# Designing a nanobody against a MaoC-like protein

The target is a MaoC-like domain-containing protein from the bacterial family Alicyclobacillaceae.

Target sequence: MKRQVEVGMELPELVKGPVTHTDLVKYSGASGDYNPIHTVESFAKAVGLGGVIAHGMLTMAYVGQLLTDYASNDADLVDYGVRFRSMVRPGDTITCKGTIVKVEPSDKGMLAYIQVQALTQNNEVVIKGNATLRFDR

Starting nanobody: DVQLQASGGGSVQAGGSLRLSCVASQNVSWFILAGWYRQVPGSQRERVALIIGFIPYYAGSVEGRFTISRDNAKNSIYLQMNNLKPEDSAVYYCRAYDRGNYWGQGTQVTVSS

Structure prediction before any mutation:
């Protein structure tokens, strides 16, 4: 085993942002999600959201990056799922965190089960989720 | 002119389940923004669960207990409410945005301890 992995270990935090309006325009194009809630300020206000919000998938990708950065060349991400809570807005800085909550043997090494979350600068939870990394022996 | 009809409320003991339904009188996209809000007398209406595009968002107080879903063929959205708590008692309103803002009339949910 190349890396020591134990229950209670915290992943190195990943900080993204501040998110910009330009980031959202780019992500709409890259993802094909053209819901005007994400890019048109007057529309998002008319809908009652107070302004544009980031795509949920963008924020999920930030937490995905936390996991793949931690896995590096030592593990494979074999399961990853999230639940969304708060919306992300231009100007928000997103801190991604993860904690190992279970470790168990597998055929070629071990599985690490990780609880993840992402929070804004105001400590509002944007995402909660779970992931599994498989470490080779 | 789109009208939303919310139904499925009622009385249930804590720990119980209810399923709310919201049907539109004519086809709506449900894609821009759709979901459920609730209101206790004397308080502002609060977001419970929304779908924006394909992504569901849940208030922290209902996370893991409630599930929003959409059935475009039936022109409806639903809220499955499990493990209900007295704090979930409220009038529940459905909402859709499709070229305009549409609200249902509300359905009462009462959870007794």
């Amino acid at each position: 085993m190349k890396r020591q992995v134990e229950v209670g270990m915290e992943l190195p935090e990943l900080v993204k942002g501040p998110v910009t309006h330009t980031d959202l325009v780019k992500y709409s194009g890259a993802s094909g999600d053209y819901n005007p809630i994400h890019t048109v300020e007057s529309f998002a206000k008319a809908v009652g959201l107070g302004g544009v919000i980031a795509h949920g998938m963008l924020t999920m990708a930030y937490v995905g990056q936390l996991l793949t950065d931690y896995a590096s060349n030592d593990a494979d991400l074999v399961d990853y799922g999230v639940r969304f809570r708060s919306m992300v807005r231009p100007g928000d800085t997103i801190t991604c965190k993860g904690t190992i909550v279970k470790v168990e043997p597998s055929d070629k090494g071990m599985l690490a089960y990780i609880q993840v979350q992402a929070l804004t600068q105001n400590n509002e939870v944007v995402i909660k989720g779970n992931a599994t990394l498989r470490f080779d022996r | 002119d789109v009208q939303l009809q919310a139904s499925g409320g009622g009385s249930v003991q804590a720990g119980g389940s209810l399923r709310l339904s919201c049907v539109a009188s004519q086809n709506v996209s449900w894609f821009i923004l759709a979901g459920w809000y609730r209101q206790v007398p004397g308080s502002q209406r609060e977001r419970v669960a929304l779908i924006i595009g394909f992504i569901p968002y849940y208030a922290g107080s209902v996370e893991g207990r409630f599930t929003i879903s959409r059935d475009n063929a039936k022109n409806s959205i639903y809220l499955q409410m499990n493990n209900l708590k007295p704090e979930d008692s409220a009038v529940y309103y459905c909402r859709a945005y499709d070229r305009g803002n549409y609200w249902g009339q509300g359905t009462q949910v009462t959870v007794s301890s």

The site has two main parts: a largely hydrophobic patch around the target's helical residues I37, F43 and V47, and a stretch of strand and loop from R83 to M87. The nanobody meets the first with I32 and L33 in its CDR1 loop and R95 and Y97 in CDR3. It meets the second with CDR2, including I55, Y57 and Y58, and with framework residue E63. Numbering runs sequentially along each chain, rather than following an antibody scheme.

Every structure and change in binding described here is computed, not measured in a lab. Each candidate makes substitutions in the current lead, the best nanobody so far.

1. What does I52T+I55E+Y57E do to the starting design? It is predicted to weaken binding sharply. These CDR2 side chains originally cover hydrophobic target residues, including I37, M57, F84 and M87. The candidate has no reliable pose, but placing two negative charges against that surface is probably costly.

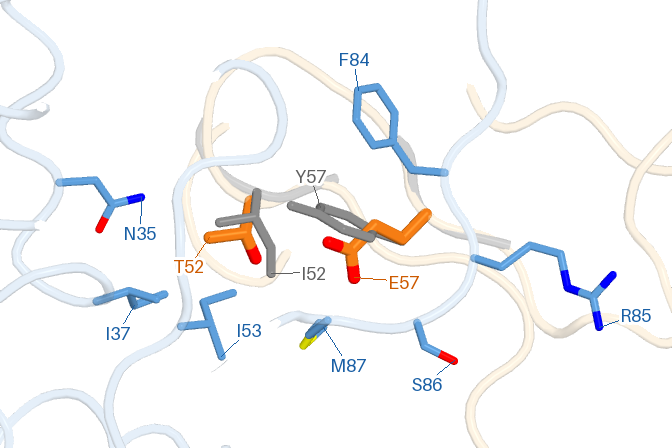
I52T and Y57E, overlaid on the earlier design's pose near target I37, F84 and M87, with old side chains gray, new ones orange and target residues blue. In every panel, a dashed line is a polar contact in that particular model; only those that persist from model to model count as bonds in the text.

2. How does L50I+P56L fare in CDR2? It outperforms the start in silico and becomes the current lead. Where L50 only grazes target M87, isoleucine rests against it, perhaps because its branching fits better. Position 56 still just brushes target F84, while CDR1 loses contact with target P36 and I37. Neither substitution can take sole credit.

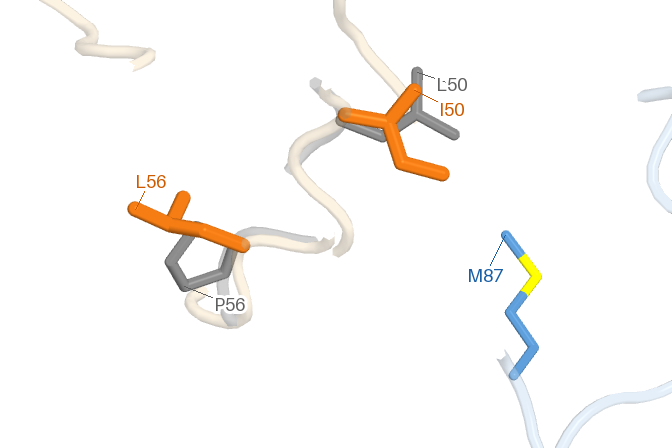
L50I and P56L with target M87.

3. What about I32E+R95S? The modelled interaction gets weaker. I32's hydrophobic contact with target F43 and V47 gives way to a backbone hydrogen bond with target N35, and the short serine loses R95's bond to the backbone of target V47. Across the interface, binder Y58 also loses its backbone pairing with target F84.

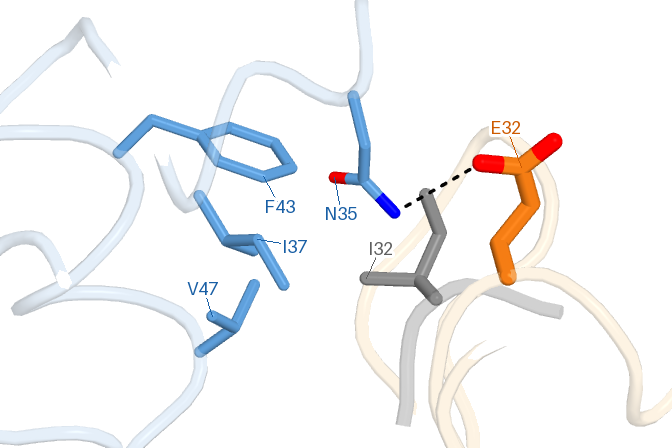
I32E with target N35, I37, F43 and V47.

4. What happens with two tryptophans, Y58W+N101W? The candidate underperforms badly in silico. Both positions keep their hydrogen bonds to the target backbone, and W101 in CDR3 now leans on target V47. However, binder L33 and R95 lose their hold on that valine, suggesting that the large ring crowds them out.

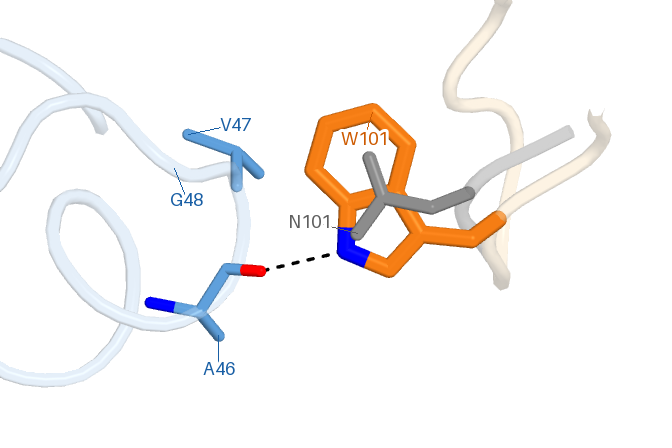
N101W beside target A46, V47 and G48.

5. How does the interface respond to I32Q+I55H? Predicted binding falls steeply, and no dependable pose emerges. In the lead, I32 lies against target F43 and V47, and I55 against target G56, M57 and F84. Polar side chains likely suit these oily surfaces poorly.

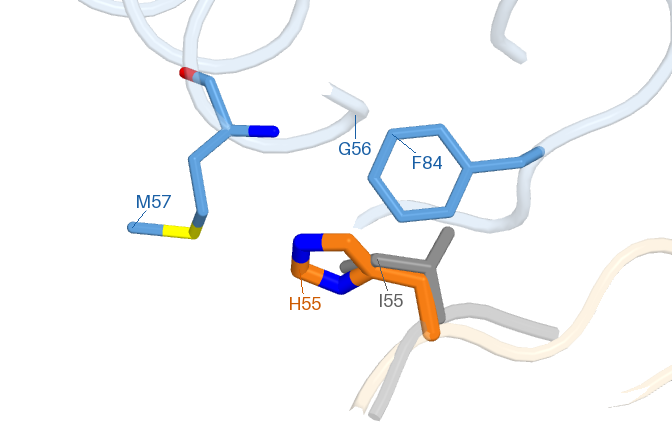
I55H with target G56, M57 and F84.

6. What comes of I32V+F54G+D98Y? The trio is predicted to strengthen binding and is carried forward. Valine, one carbon smaller than isoleucine, still reaches target F43 and V47. Positions 54 and 98 make no consistent target contact before or after, and binder I50 and I55 lose some packing, so the contacts do not explain the gain.

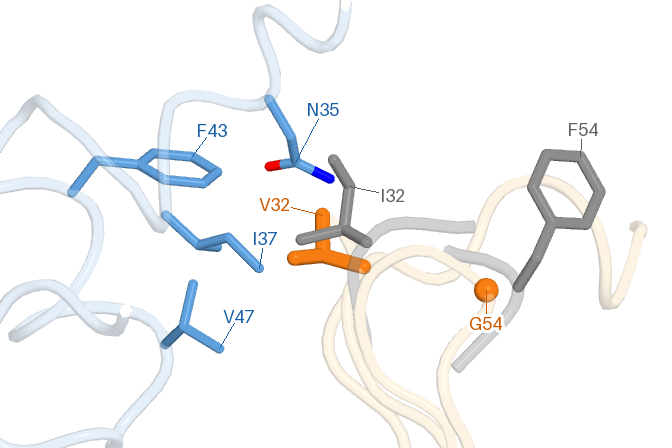
I32V and F54G with target N35, I37, F43 and V47.

7. Does V32L+G53V+Y57F change the picture? The modelled interaction gets much weaker, leaving the pose uncertain. The lead's G53 in CDR2 skims target N35 and I37, where there may be little room for a side chain. Reshaping V32 or removing Y57's hydroxyl could also contribute.

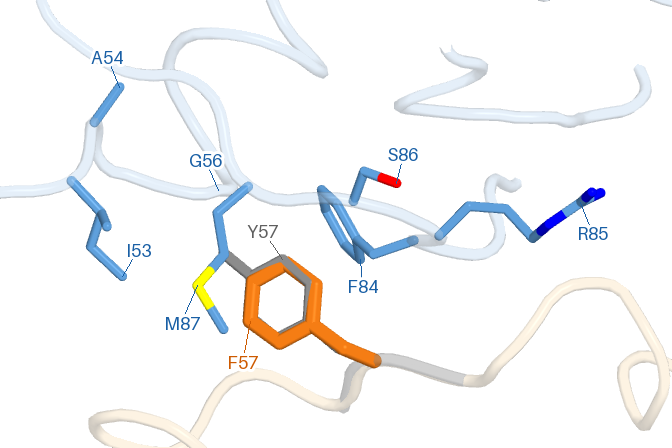
Y57F, overlaid on the earlier design's pose, near target F84, S86 and M87.

8. What is the effect of W30S+L56W? It outperforms the current lead in silico and takes its place. Position 30 in CDR1 has no lasting target contact either way, and W56 only grazes target F84, as leucine does. Binder E63 gains a salt bridge to target R85, so the benefit may be indirect.

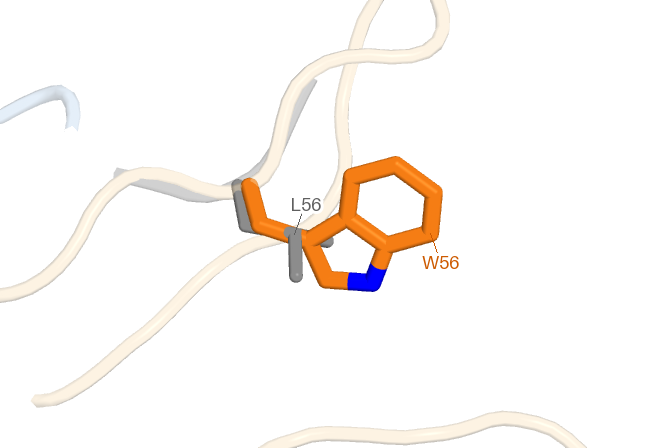
L56W, with no target residue close enough to be drawn.

9. How does V32R+Y57F compare? It is predicted to weaken binding greatly, with no trustworthy pose. Arginine brings a long, charged side chain to where valine meets target F43 and V47, a plausible mismatch. Its effect cannot be separated from the loss of Y57's hydroxyl.

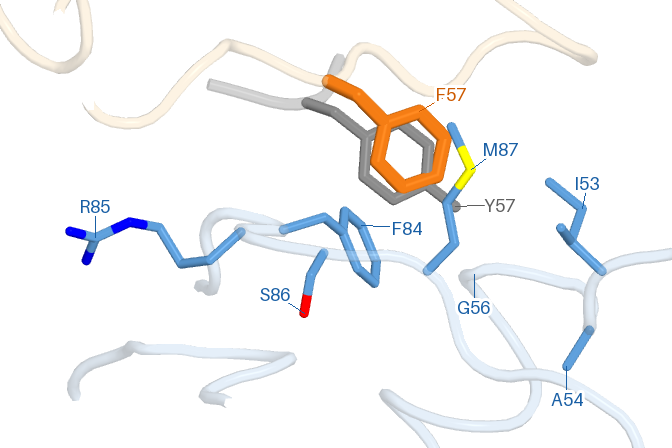
Y57F with target G56, F84, S86 and M87.

10. What if CDR1 takes V32P+L33F? The candidate underperforms by a wide margin in silico. F33 retains leucine's contact with target V47, but P32 gives up valine's contacts with target F43 and V47. Proline restricts the backbone and may bend the loop away from the patch.

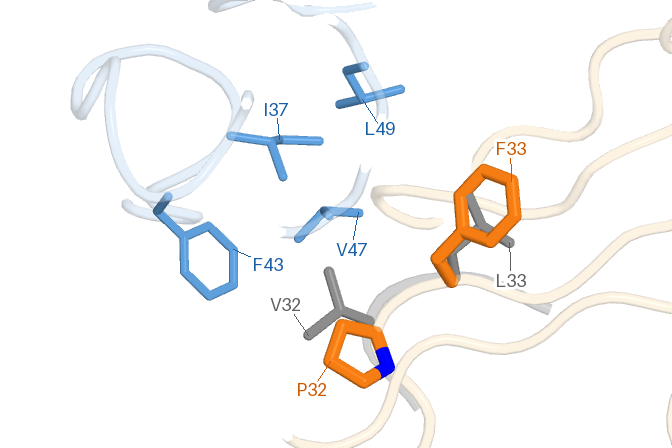
V32P and L33F with target I37, F43, V47 and L49.

11. And if CDR2 takes I50F+Y57L? Modelled binding becomes far weaker. F50 loses isoleucine's light touch on target M87, while L57 contacts target F84, R85 and S86 but, unlike tyrosine, misses M87. Leaving that methionine less covered may be part of the cost. Framework residue R47 also loses its hydrogen bond to the backbone of target R85.

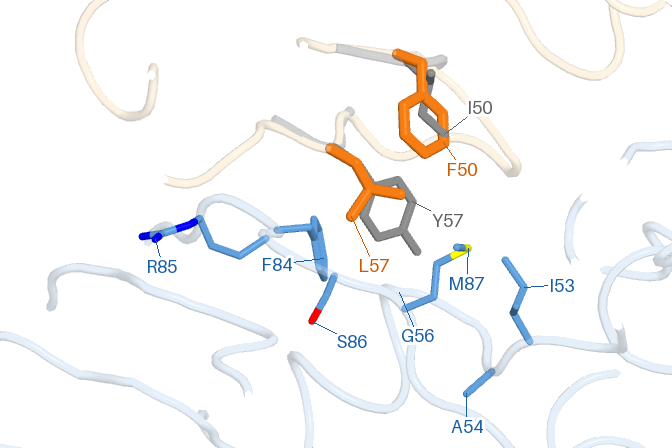
Y57L and I50F with target F84, R85, S86 and M87.

12. How do the conservative substitutions L33V+A59S+Y97F fare? Together they are predicted to weaken binding substantially. V33 still meets target V47, and position 59 remains at the fringe of target R85. F97 keeps target A46 and V47 but loses F43, hinting that tyrosine's hydroxyl end helps span the patch.

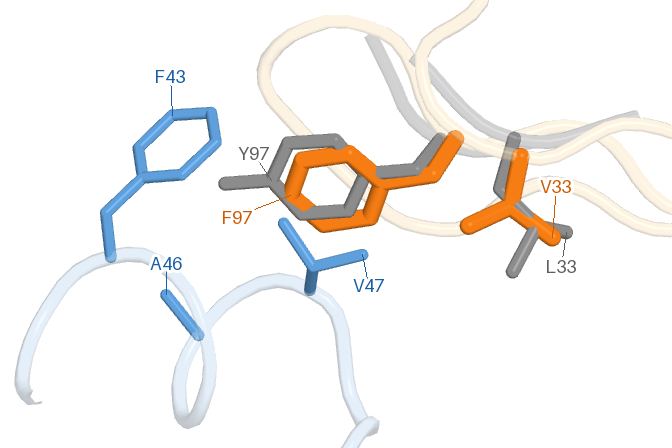
Y97F and L33V with target F43, A46 and V47.

13. What follows from I50P+Y57H? The computed interaction gets much weaker, and the nanobody cannot be placed reliably. Histidine offers a smaller, more polar ring where tyrosine covers target F84, S86 and M87. Proline at position 50, near the same methionine, may distort the start of CDR2.

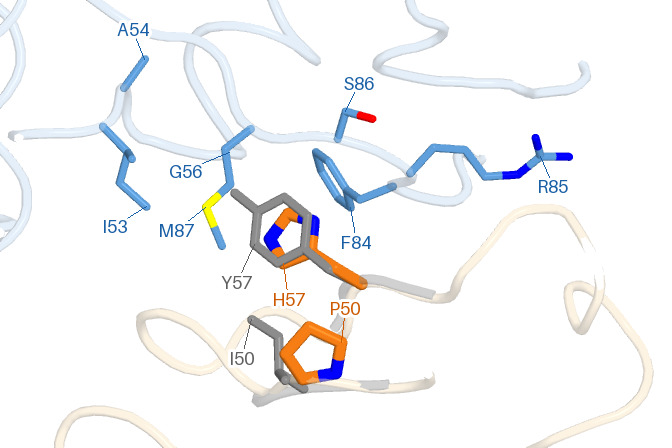
Y57H and I50P, overlaid on the earlier design's pose, near target F84, S86 and M87.

14. What about V32I+I50L+Y57F, which restores two starting residues? It underperforms heavily in silico. F57 keeps tyrosine's contacts with target F84, S86 and M87, but position 32 loses target V47, position 50 slips off target M87, and binder I52 loses target I37. Several small changes in fit may add up.

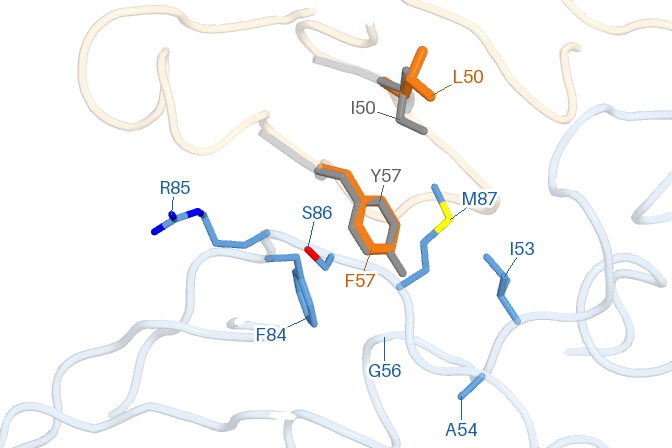
Y57F and I50L with target F84, S86 and M87.

15. How does Y57P+R95L turn out? Predicted binding drops sharply, without a credible pose. Proline removes the aromatic ring that lies along target F84, S86 and M87, and leucine's side chain cannot replace arginine's hydrogen bond to the backbone of target V47. Both parts of the interface probably suffer.

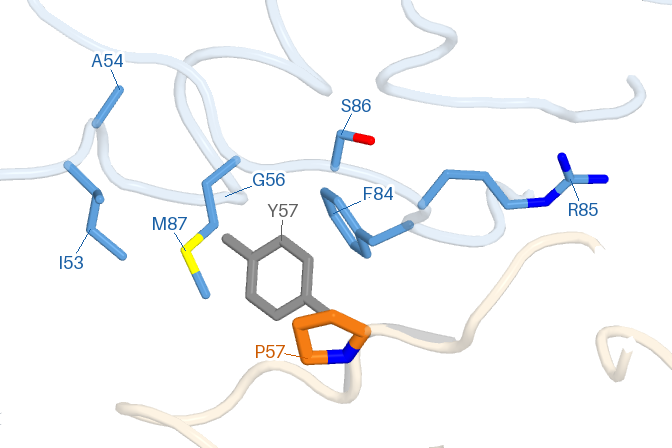
Y57P, overlaid on the earlier design's pose, near target F84, S86 and M87.

16. What does G53I+Y57F+A59F do? It makes the modelled interaction far weaker and leaves the pose unresolved. In the lead, tiny G53 skirts target D33, N35 and I37, and A59 brushes target R85. Bulky replacements may clash there, although Y57F again complicates the reading.

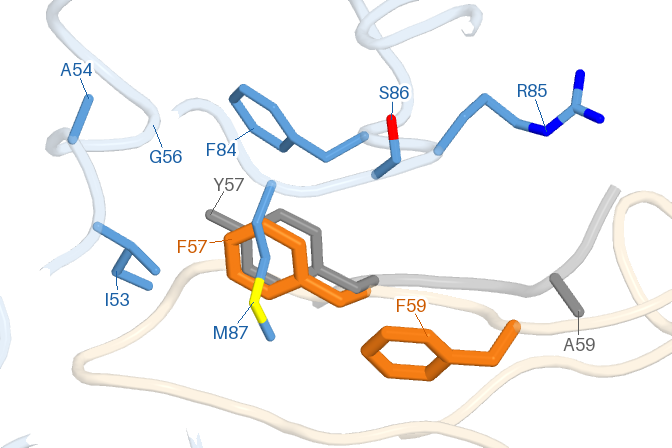
Y57F and A59F with target F84, R85, S86 and M87.

17. What happens with V32F+Y57I? The pair is predicted to weaken binding severely, and no clear pose results. Both new residues are hydrophobic, so shape is a likelier problem than polarity. Phenylalanine may be too large beside target F43 and V47, and isoleucine too short to span target F84, S86 and M87.

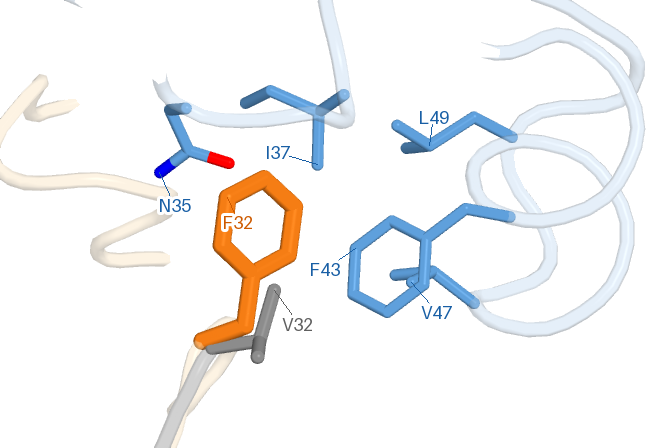
V32F, overlaid on the earlier design's pose, near target I37, F43 and V47.

18. How does I55L+Y97I compare with the current lead? It underperforms in silico. L55 preserves contact with target G56 and F84, but I97 trades target F43 and A46 for L49 while keeping V47. Binder V32, L33 and R95 all lose that valine, which apparently outweighs new contacts made by binder R47 and I52.

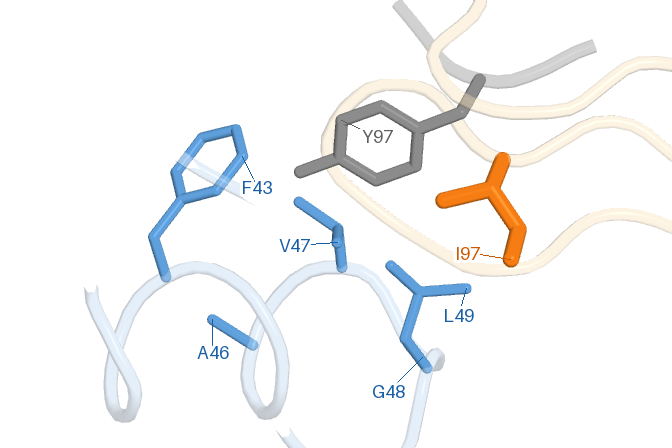
Y97I with target F43, A46, V47 and L49.

The best design is candidate 8, which carries W30S+I32V+L50I+F54G+P56W+D98Y relative to the start. Its interface is modelled with confidence, and it far outperforms the starting nanobody in silico.

Final sequence: DVQLQASGGGSVQAGGSLRLSCVASQNVSSFVLAGWYRQVPGSQRERVAIIIGGIWYYAGSVEGRFTISRDNAKNSIYLQMNNLKPEDSAVYYCRAYYRGNYWGQGTQVTVSS

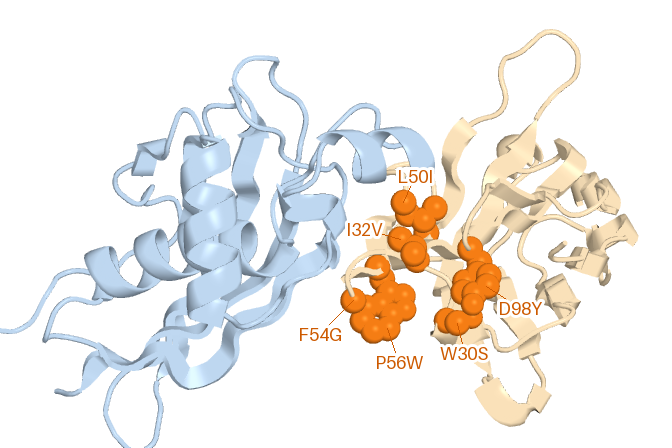
The whole final complex, with the target pale blue, the nanobody pale orange and side chains that differ from the start as orange spheres.

What does this target want from a binder? Around target F43, A46 and V47, the predictions favor a compact hydrophobic residue at binder position 32, leucine at 33 and tyrosine at 97, with binder R95 and N101 hydrogen bonding to the target backbone.

In CDR2, they favor aliphatic I52 against target I37 and L49, I55 against target G56 and F84, and aromatic Y57 across target F84, S86 and M87. Every candidate that replaces Y57 fares far worse in silico, though none changes it alone. Polar contacts complete this side: binder Y58 pairs backbones with target F84, binder R47 bonds to the backbone of target R85, and the binder's acidic E63 forms salt bridges with target R83 and R85.

Because substitutions always come in groups, the cautions are inferences. The predictions favor avoiding charged or polar replacements at binder positions 32 and 55, added bulk at 32 and 53, and proline at 32, 50 and 57. The predicted gains come from keeping the central contacts while making modest hydrophobic swaps and varying the residues around the rim.